Nanobody variants against starch synthase

Target, starch synthase from the Bacteroidota/Chlorobiota group: MRVLFVAGEVAPFSETTPTSQVLRTLPEALQEHKEVEPRILMPRYGVVSERRNRLHEVIRLSGAEIEAGSAKDTLKVKVASIPGIRLQVYFMDSVHFFKRKGLHADRRTGADFADNPARALFFARAAFSTVENLGWRPDVVHAAGWISAFVPHVLHMELGENELFAGVRTVFTPDGPDGYVHEVTEAEVQELGLPADMAGQTMRQIGLSTANAAAYATPDAPADGEPDGPQLGDDPEALADIAAELYASLDPALAA

Starting nanobody, numbered sequentially rather than by an antibody scheme: EVQLVESGGGLVQPGGSLTLSCAASGFTFSDYLMAWYRQAPGKKRELVAFILDDGGADYMDSVKGRFTISRDNAKNSVYLQMNSLRAEDTAVYYCAADDMKSGKLSWGQGTLVTVSS

All structures here, and all verdicts on whether binding rises, falls or holds, are computed rather than measured.

1. The starting nanobody is the current lead, and the first design makes A57T in its CDR2, where alanine only grazes target Q88. In this mutant, predicted binding is greatly diminished. No reliable bound arrangement emerges. So faint a contact does not explain the loss, though threonine's branching next to the backbone may disturb the loop.

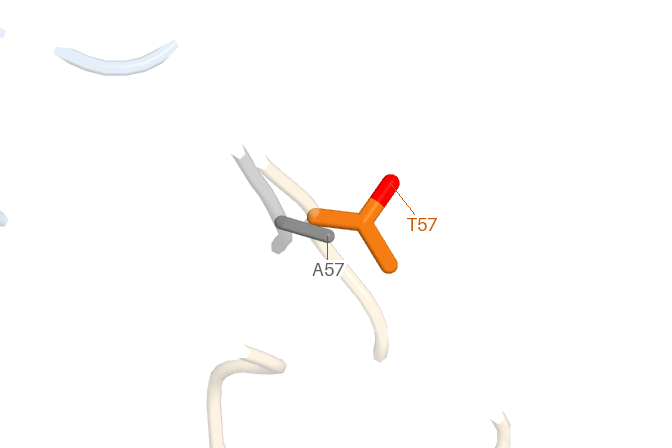
A57T is shown with no target residue near enough to draw; in close-ups, the old side chain is gray, the new one orange and target residues blue. The close-ups each come from a single predicted structure, whose polar contacts are dashed; some don't hold up in repeat predictions, and the text doesn't count them.

2. A57L+K104I changes two marginal positions: A57 brushes target Q88, and K104 in CDR3 brushes target I59. The pair has a neutral influence on predicted binding, and the lead stays. Both new residues remain marginal, while binder F50 and M60 lose their packing against target V58 and L134, and binder K64 is no longer near the like-charged target R39. Since leucine is tolerated here, size alone probably does not account for the threonine result.

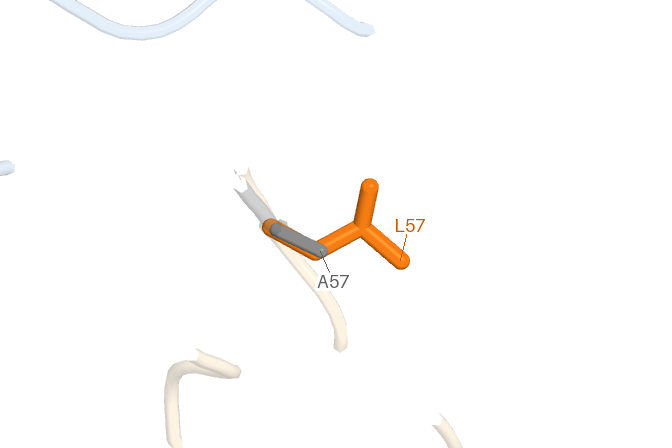
A57L is shown with no target residue close enough to draw.

3. D54T replaces a CDR2 aspartate that hydrogen-bonds to target S81. This variant's computed affinity is far lower than the current lead's. The nanobody can no longer be placed with confidence. Threonine can also form hydrogen bonds, but its neutral hydroxyl may lack the reach or geometry of the carboxylate.

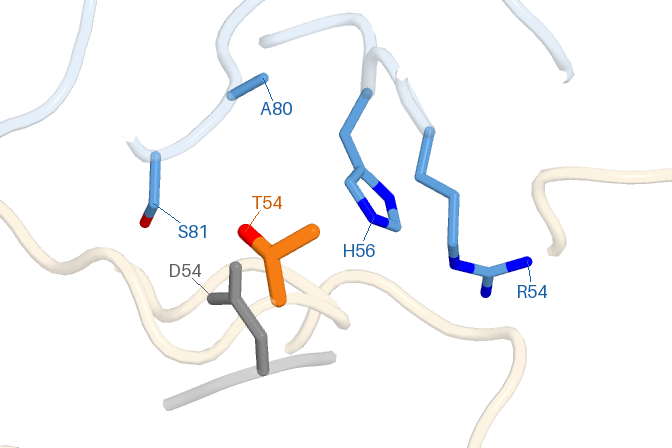
D54T is overlaid on the earlier design's pose beside target R54, H56, A80 and S81.

4. L52V shortens a CDR2 leucine that rests against target H56 and A80. Where this replacement is made, modelled affinity drops steeply. There is no dependable complex to inspect. Valine is still hydrophobic, which suggests that this patch needs leucine's length or shape as well as a nonpolar surface.

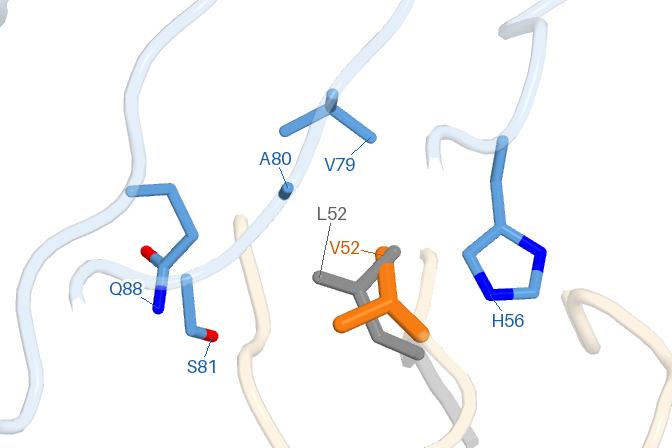
L52V is overlaid on the earlier design's pose among target H56, V79, A80, S81 and Q88.

5. L52N puts an amide in place of the same leucine, against target H56 and A80. Compared with the current lead, predicted binding is much weaker. Again the binding mode is unresolved. Asparagine roughly resembles leucine in outline, so the likely cost is burying a polar group where a hydrocarbon had fitted.

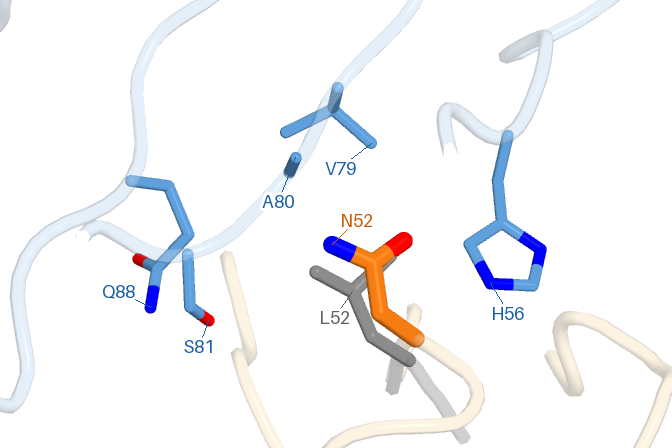
L52N is overlaid on the earlier design's pose among target H56, V79, A80, S81 and Q88.

6. Y32F+F50M alters two aromatics: Y32 in CDR1 lightly touches target H56, and F50 in CDR2 lies against target V58, V79 and Y90. The variant is expected to bind far more weakly than the current lead. Its contacts cannot be assigned reliably. Trading a flat ring for a flexible chain on that hydrophobic patch is a plausible cause, but neither replacement is tested alone.

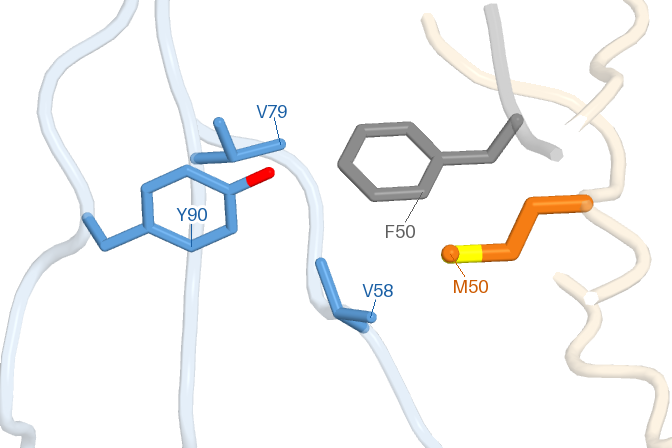
F50M is shown with target V58, V79 and Y90.

7. F50V+D53Q changes the ring that covers target V58, V79 and Y90, along with a CDR2 aspartate that forms a salt bridge to target R54 and a hydrogen bond to target H56. The mutant's computed binding is severely diminished. No convincing complex results. Valine offers less packing surface and glutamine carries no charge, but their effects cannot be separated.

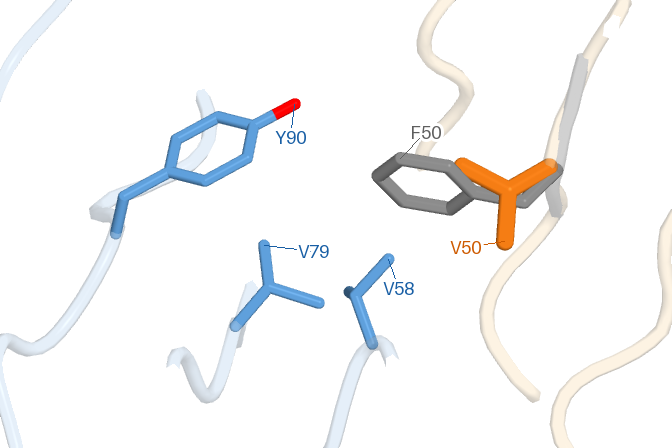
F50V is overlaid on the earlier design's pose beside target V58, V79 and Y90.

8. D53L changes only the aspartate that bonds to target R54 and H56. This replacement strongly disfavors binding in the prediction. The nanobody's position on the target becomes uncertain. Leucine can make neither polar bond, but its bulk or its effect on the loop's shape could equally be responsible, so the result does not prove that a charge is required.

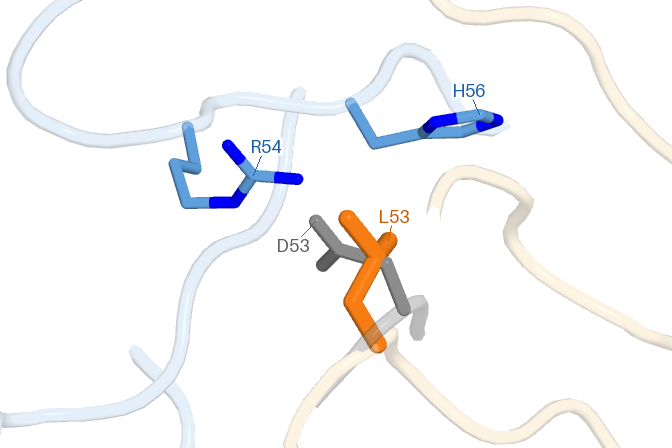
D53L is shown with target R54 and H56.

9. Y59F removes the hydroxyl from a CDR2 tyrosine whose backbone hydrogen-bonds to target R39. The variant's predicted affinity is similar to the current lead's, and it is not kept. F59 only skims target R39. The hydroxyl appears dispensable, and the backbone bond, though no longer seen, probably contributes little.

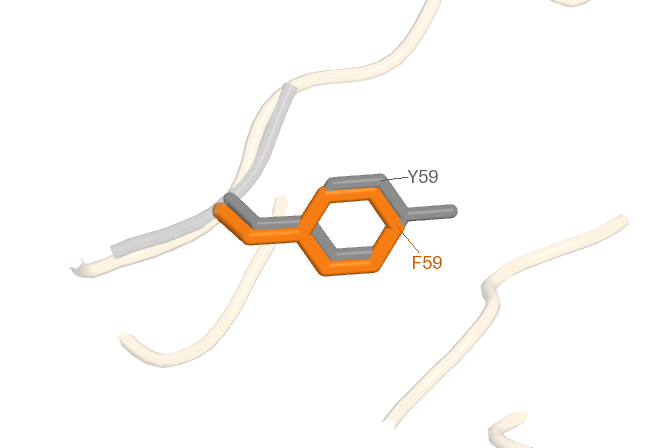
Y59F is shown with no target residue close enough to draw.

10. D31E lengthens by one methylene a CDR1 aspartate that forms a salt bridge with target R54. Where this replacement is made, predicted affinity climbs, and the design becomes the current lead. E31 no longer makes the salt bridge and merely brushes target H56. The contacts do not explain the gain, but they do caution against treating every salt bridge as essential.

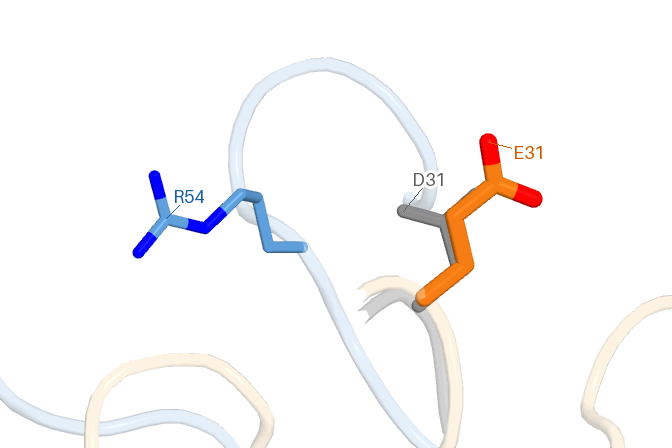
D31E is shown with target R54.

11. With D31E carried forward, D98G removes a CDR3 side chain that packs against target I59 and hydrogen-bonds to its backbone. Against the current lead, computed binding is about equivalent, so D98 stays. Glycine makes no lasting contact, while binder M100 now leans on target R54. That new packing may offset the loss, or the aspartate may simply add little.

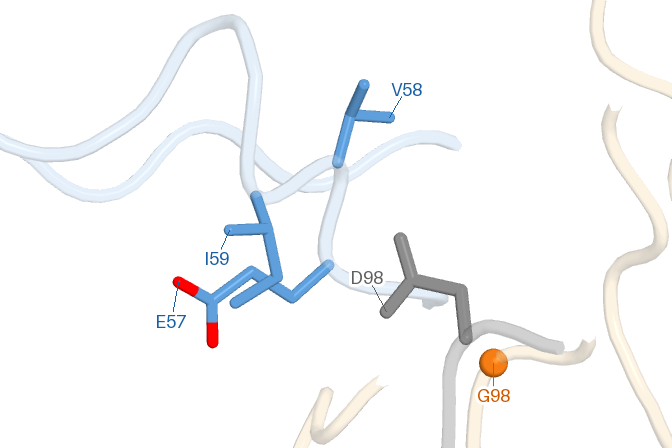
D98G is shown with target E57, V58 and I59.

12. Y59E puts an acid in place of the tyrosine whose backbone bonds to target R39. The variant is expected to bind more weakly than the current lead. E59 hardly reaches target R39 and forms no salt bridge with it. Binder D61 gains packing on target G135, but binder K64 stops packing on target E37, and binder D98 loses its hydrogen bond to target I59. Since phenylalanine is tolerated, the ring may help to position this part of the nanobody.

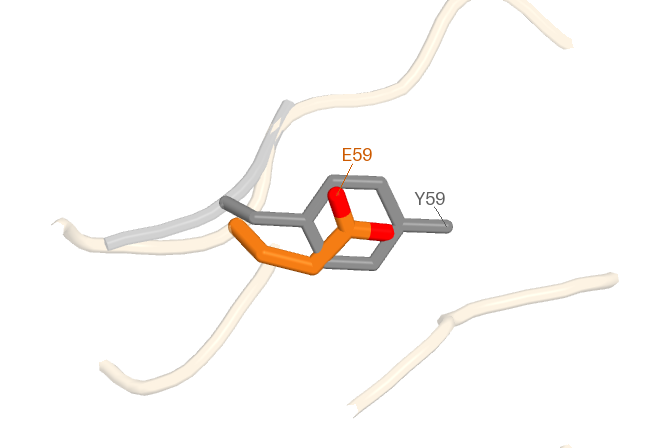
Y59E is shown with no target residue close enough to draw.

13. L52N+D58I replaces the leucine against target H56 and A80, together with a CDR2 aspartate that has a salt bridge to target R39 and a hydrogen bond to target Y90. In this mutant, modelled binding is sharply diminished. No trustworthy pose is found. L52N already causes a large loss by itself, so D58I evidently fails to rescue it, and its own effect remains unknown.

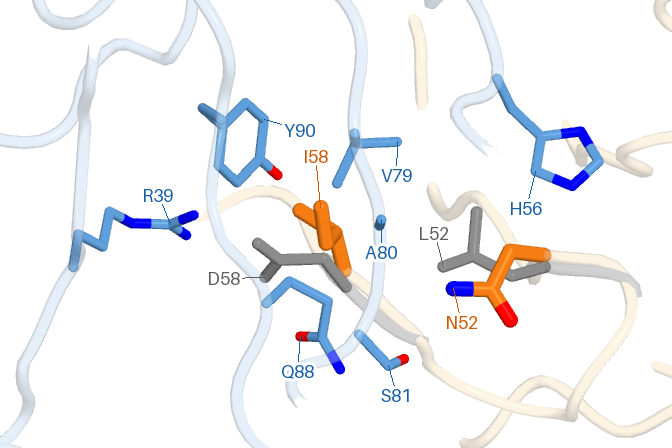
L52N+D58I is overlaid on the earlier design's pose among target R39, H56, V79, A80, S81, Q88 and Y90.

14. M100S replaces a CDR3 methionine that, in the current lead, makes only glancing contact with target L55, H56 and E57. This replacement is predicted to favor binding, and D31E+M100S becomes the current lead. S100 just grazes target E57, so no new bond accounts for the gain. A small polar residue may suit this spot better than a long hydrophobic chain with little to pack against.

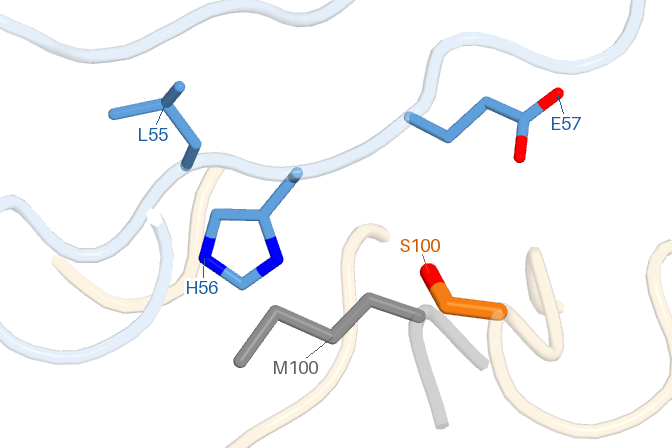
M100S is shown with target L55, H56 and E57.

15. A57P puts proline in place of the CDR2 alanine that grazes target Q88. The variant's computed affinity is similar to the current lead's, and alanine is retained. P57 lightly touches target R86 and Q88. With alanine, leucine and proline all accommodated, the earlier loss seems specific to threonine, perhaps to its branching or its hydroxyl.

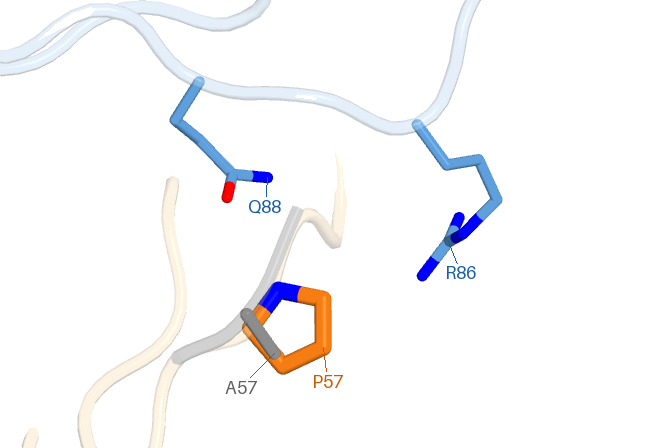
A57P is shown with target R86 and Q88.

16. D53I+D54M makes two neighboring CDR2 acids hydrophobic. Binder D53 pairs with target R54 and both packs against and hydrogen-bonds to target H56, while binder D54 hydrogen-bonds to target S81. Relative to the current lead, predicted binding is far weaker. The complex cannot be modelled with confidence. Either replacement could be responsible, since D53L and D54T each cause a large loss alone.

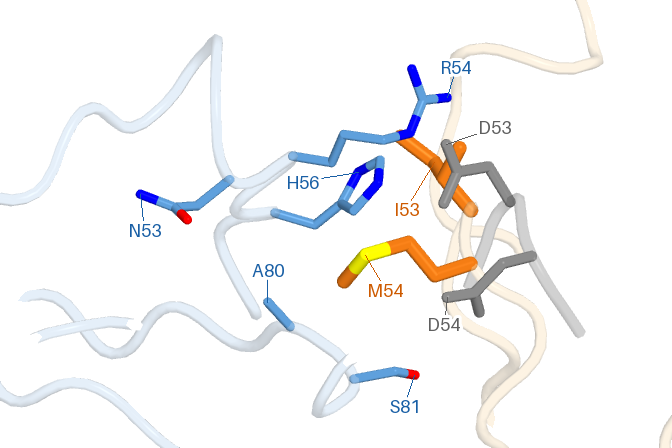
D53I+D54M is overlaid on the earlier design's pose beside target N53, R54, H56, A80 and S81.

17. D53P+G103S replaces the same aspartate at target R54 and H56, plus a CDR3 glycine that brushes target I59. The variant is expected to bind more strongly than the current lead, and it takes over. P53 gives up the salt bridge and hydrogen bond but still packs against target H56, and S103 hydrogen-bonds to target E57 and K76. Binder L52 gains packing on target V79, and binder S100 now bonds to the backbone of target E57. Proline may hold CDR2 in a useful shape while serine anchors CDR3, although neither can be credited separately.

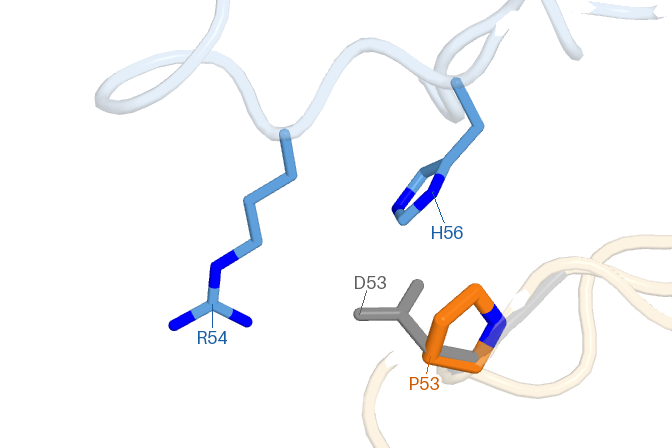
D53P is shown with target R54 and H56.

The best design overall is D31E+D53P+M100S+G103S. It is predicted to bind far better than the starting nanobody, and its interface is modelled with confidence.

Final sequence: EVQLVESGGGLVQPGGSLTLSCAASGFTFSEYLMAWYRQAPGKKRELVAFILPDGGADYMDSVKGRFTISRDNAKNSVYLQMNSLRAEDTAVYYCAADDSKSSKLSWGQGTLVTVSS

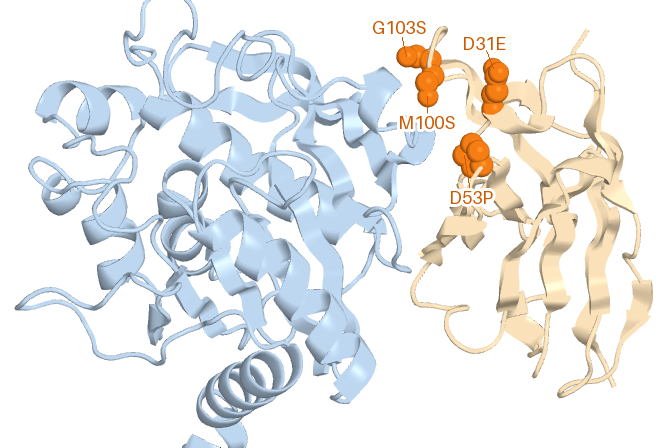
The whole final complex shows the target in pale blue and the binder in pale orange, with side chains that differ from the start as orange spheres.

For this target, the predictions favor a binder built around a closely fitted CDR2. Binder position 52 wants leucine against target H56, V79 and A80, and position 54 favors aspartate for the hydrogen bond to target S81. Binder F50, covering target V58, V79 and Y90, and binder D58, bonding to target R39 and Y90, also look worth keeping, though they are changed only in pairs. Binder position 53, beside target H56, accepts aspartate or, alongside G103S, proline.

Around that core, the predictions favor glutamate at binder position 31 and small polar side chains in CDR3, where S100 and S103 bond to target E57 and S103 also reaches target K76. Binder D98 and L105 meet target I59. The framework adds contacts whose importance is untested: binder Y37 and L47 lie against target R60, binder M60 lies against target L134, and binder D61 and K64 form salt bridges with target R2 and E37, respectively.

On the binder, the predictions argue against a shorter or polar residue at 52, a bulky aliphatic one at 53, threonine at 54 or 57, and an acid in place of the aromatic ring at 59.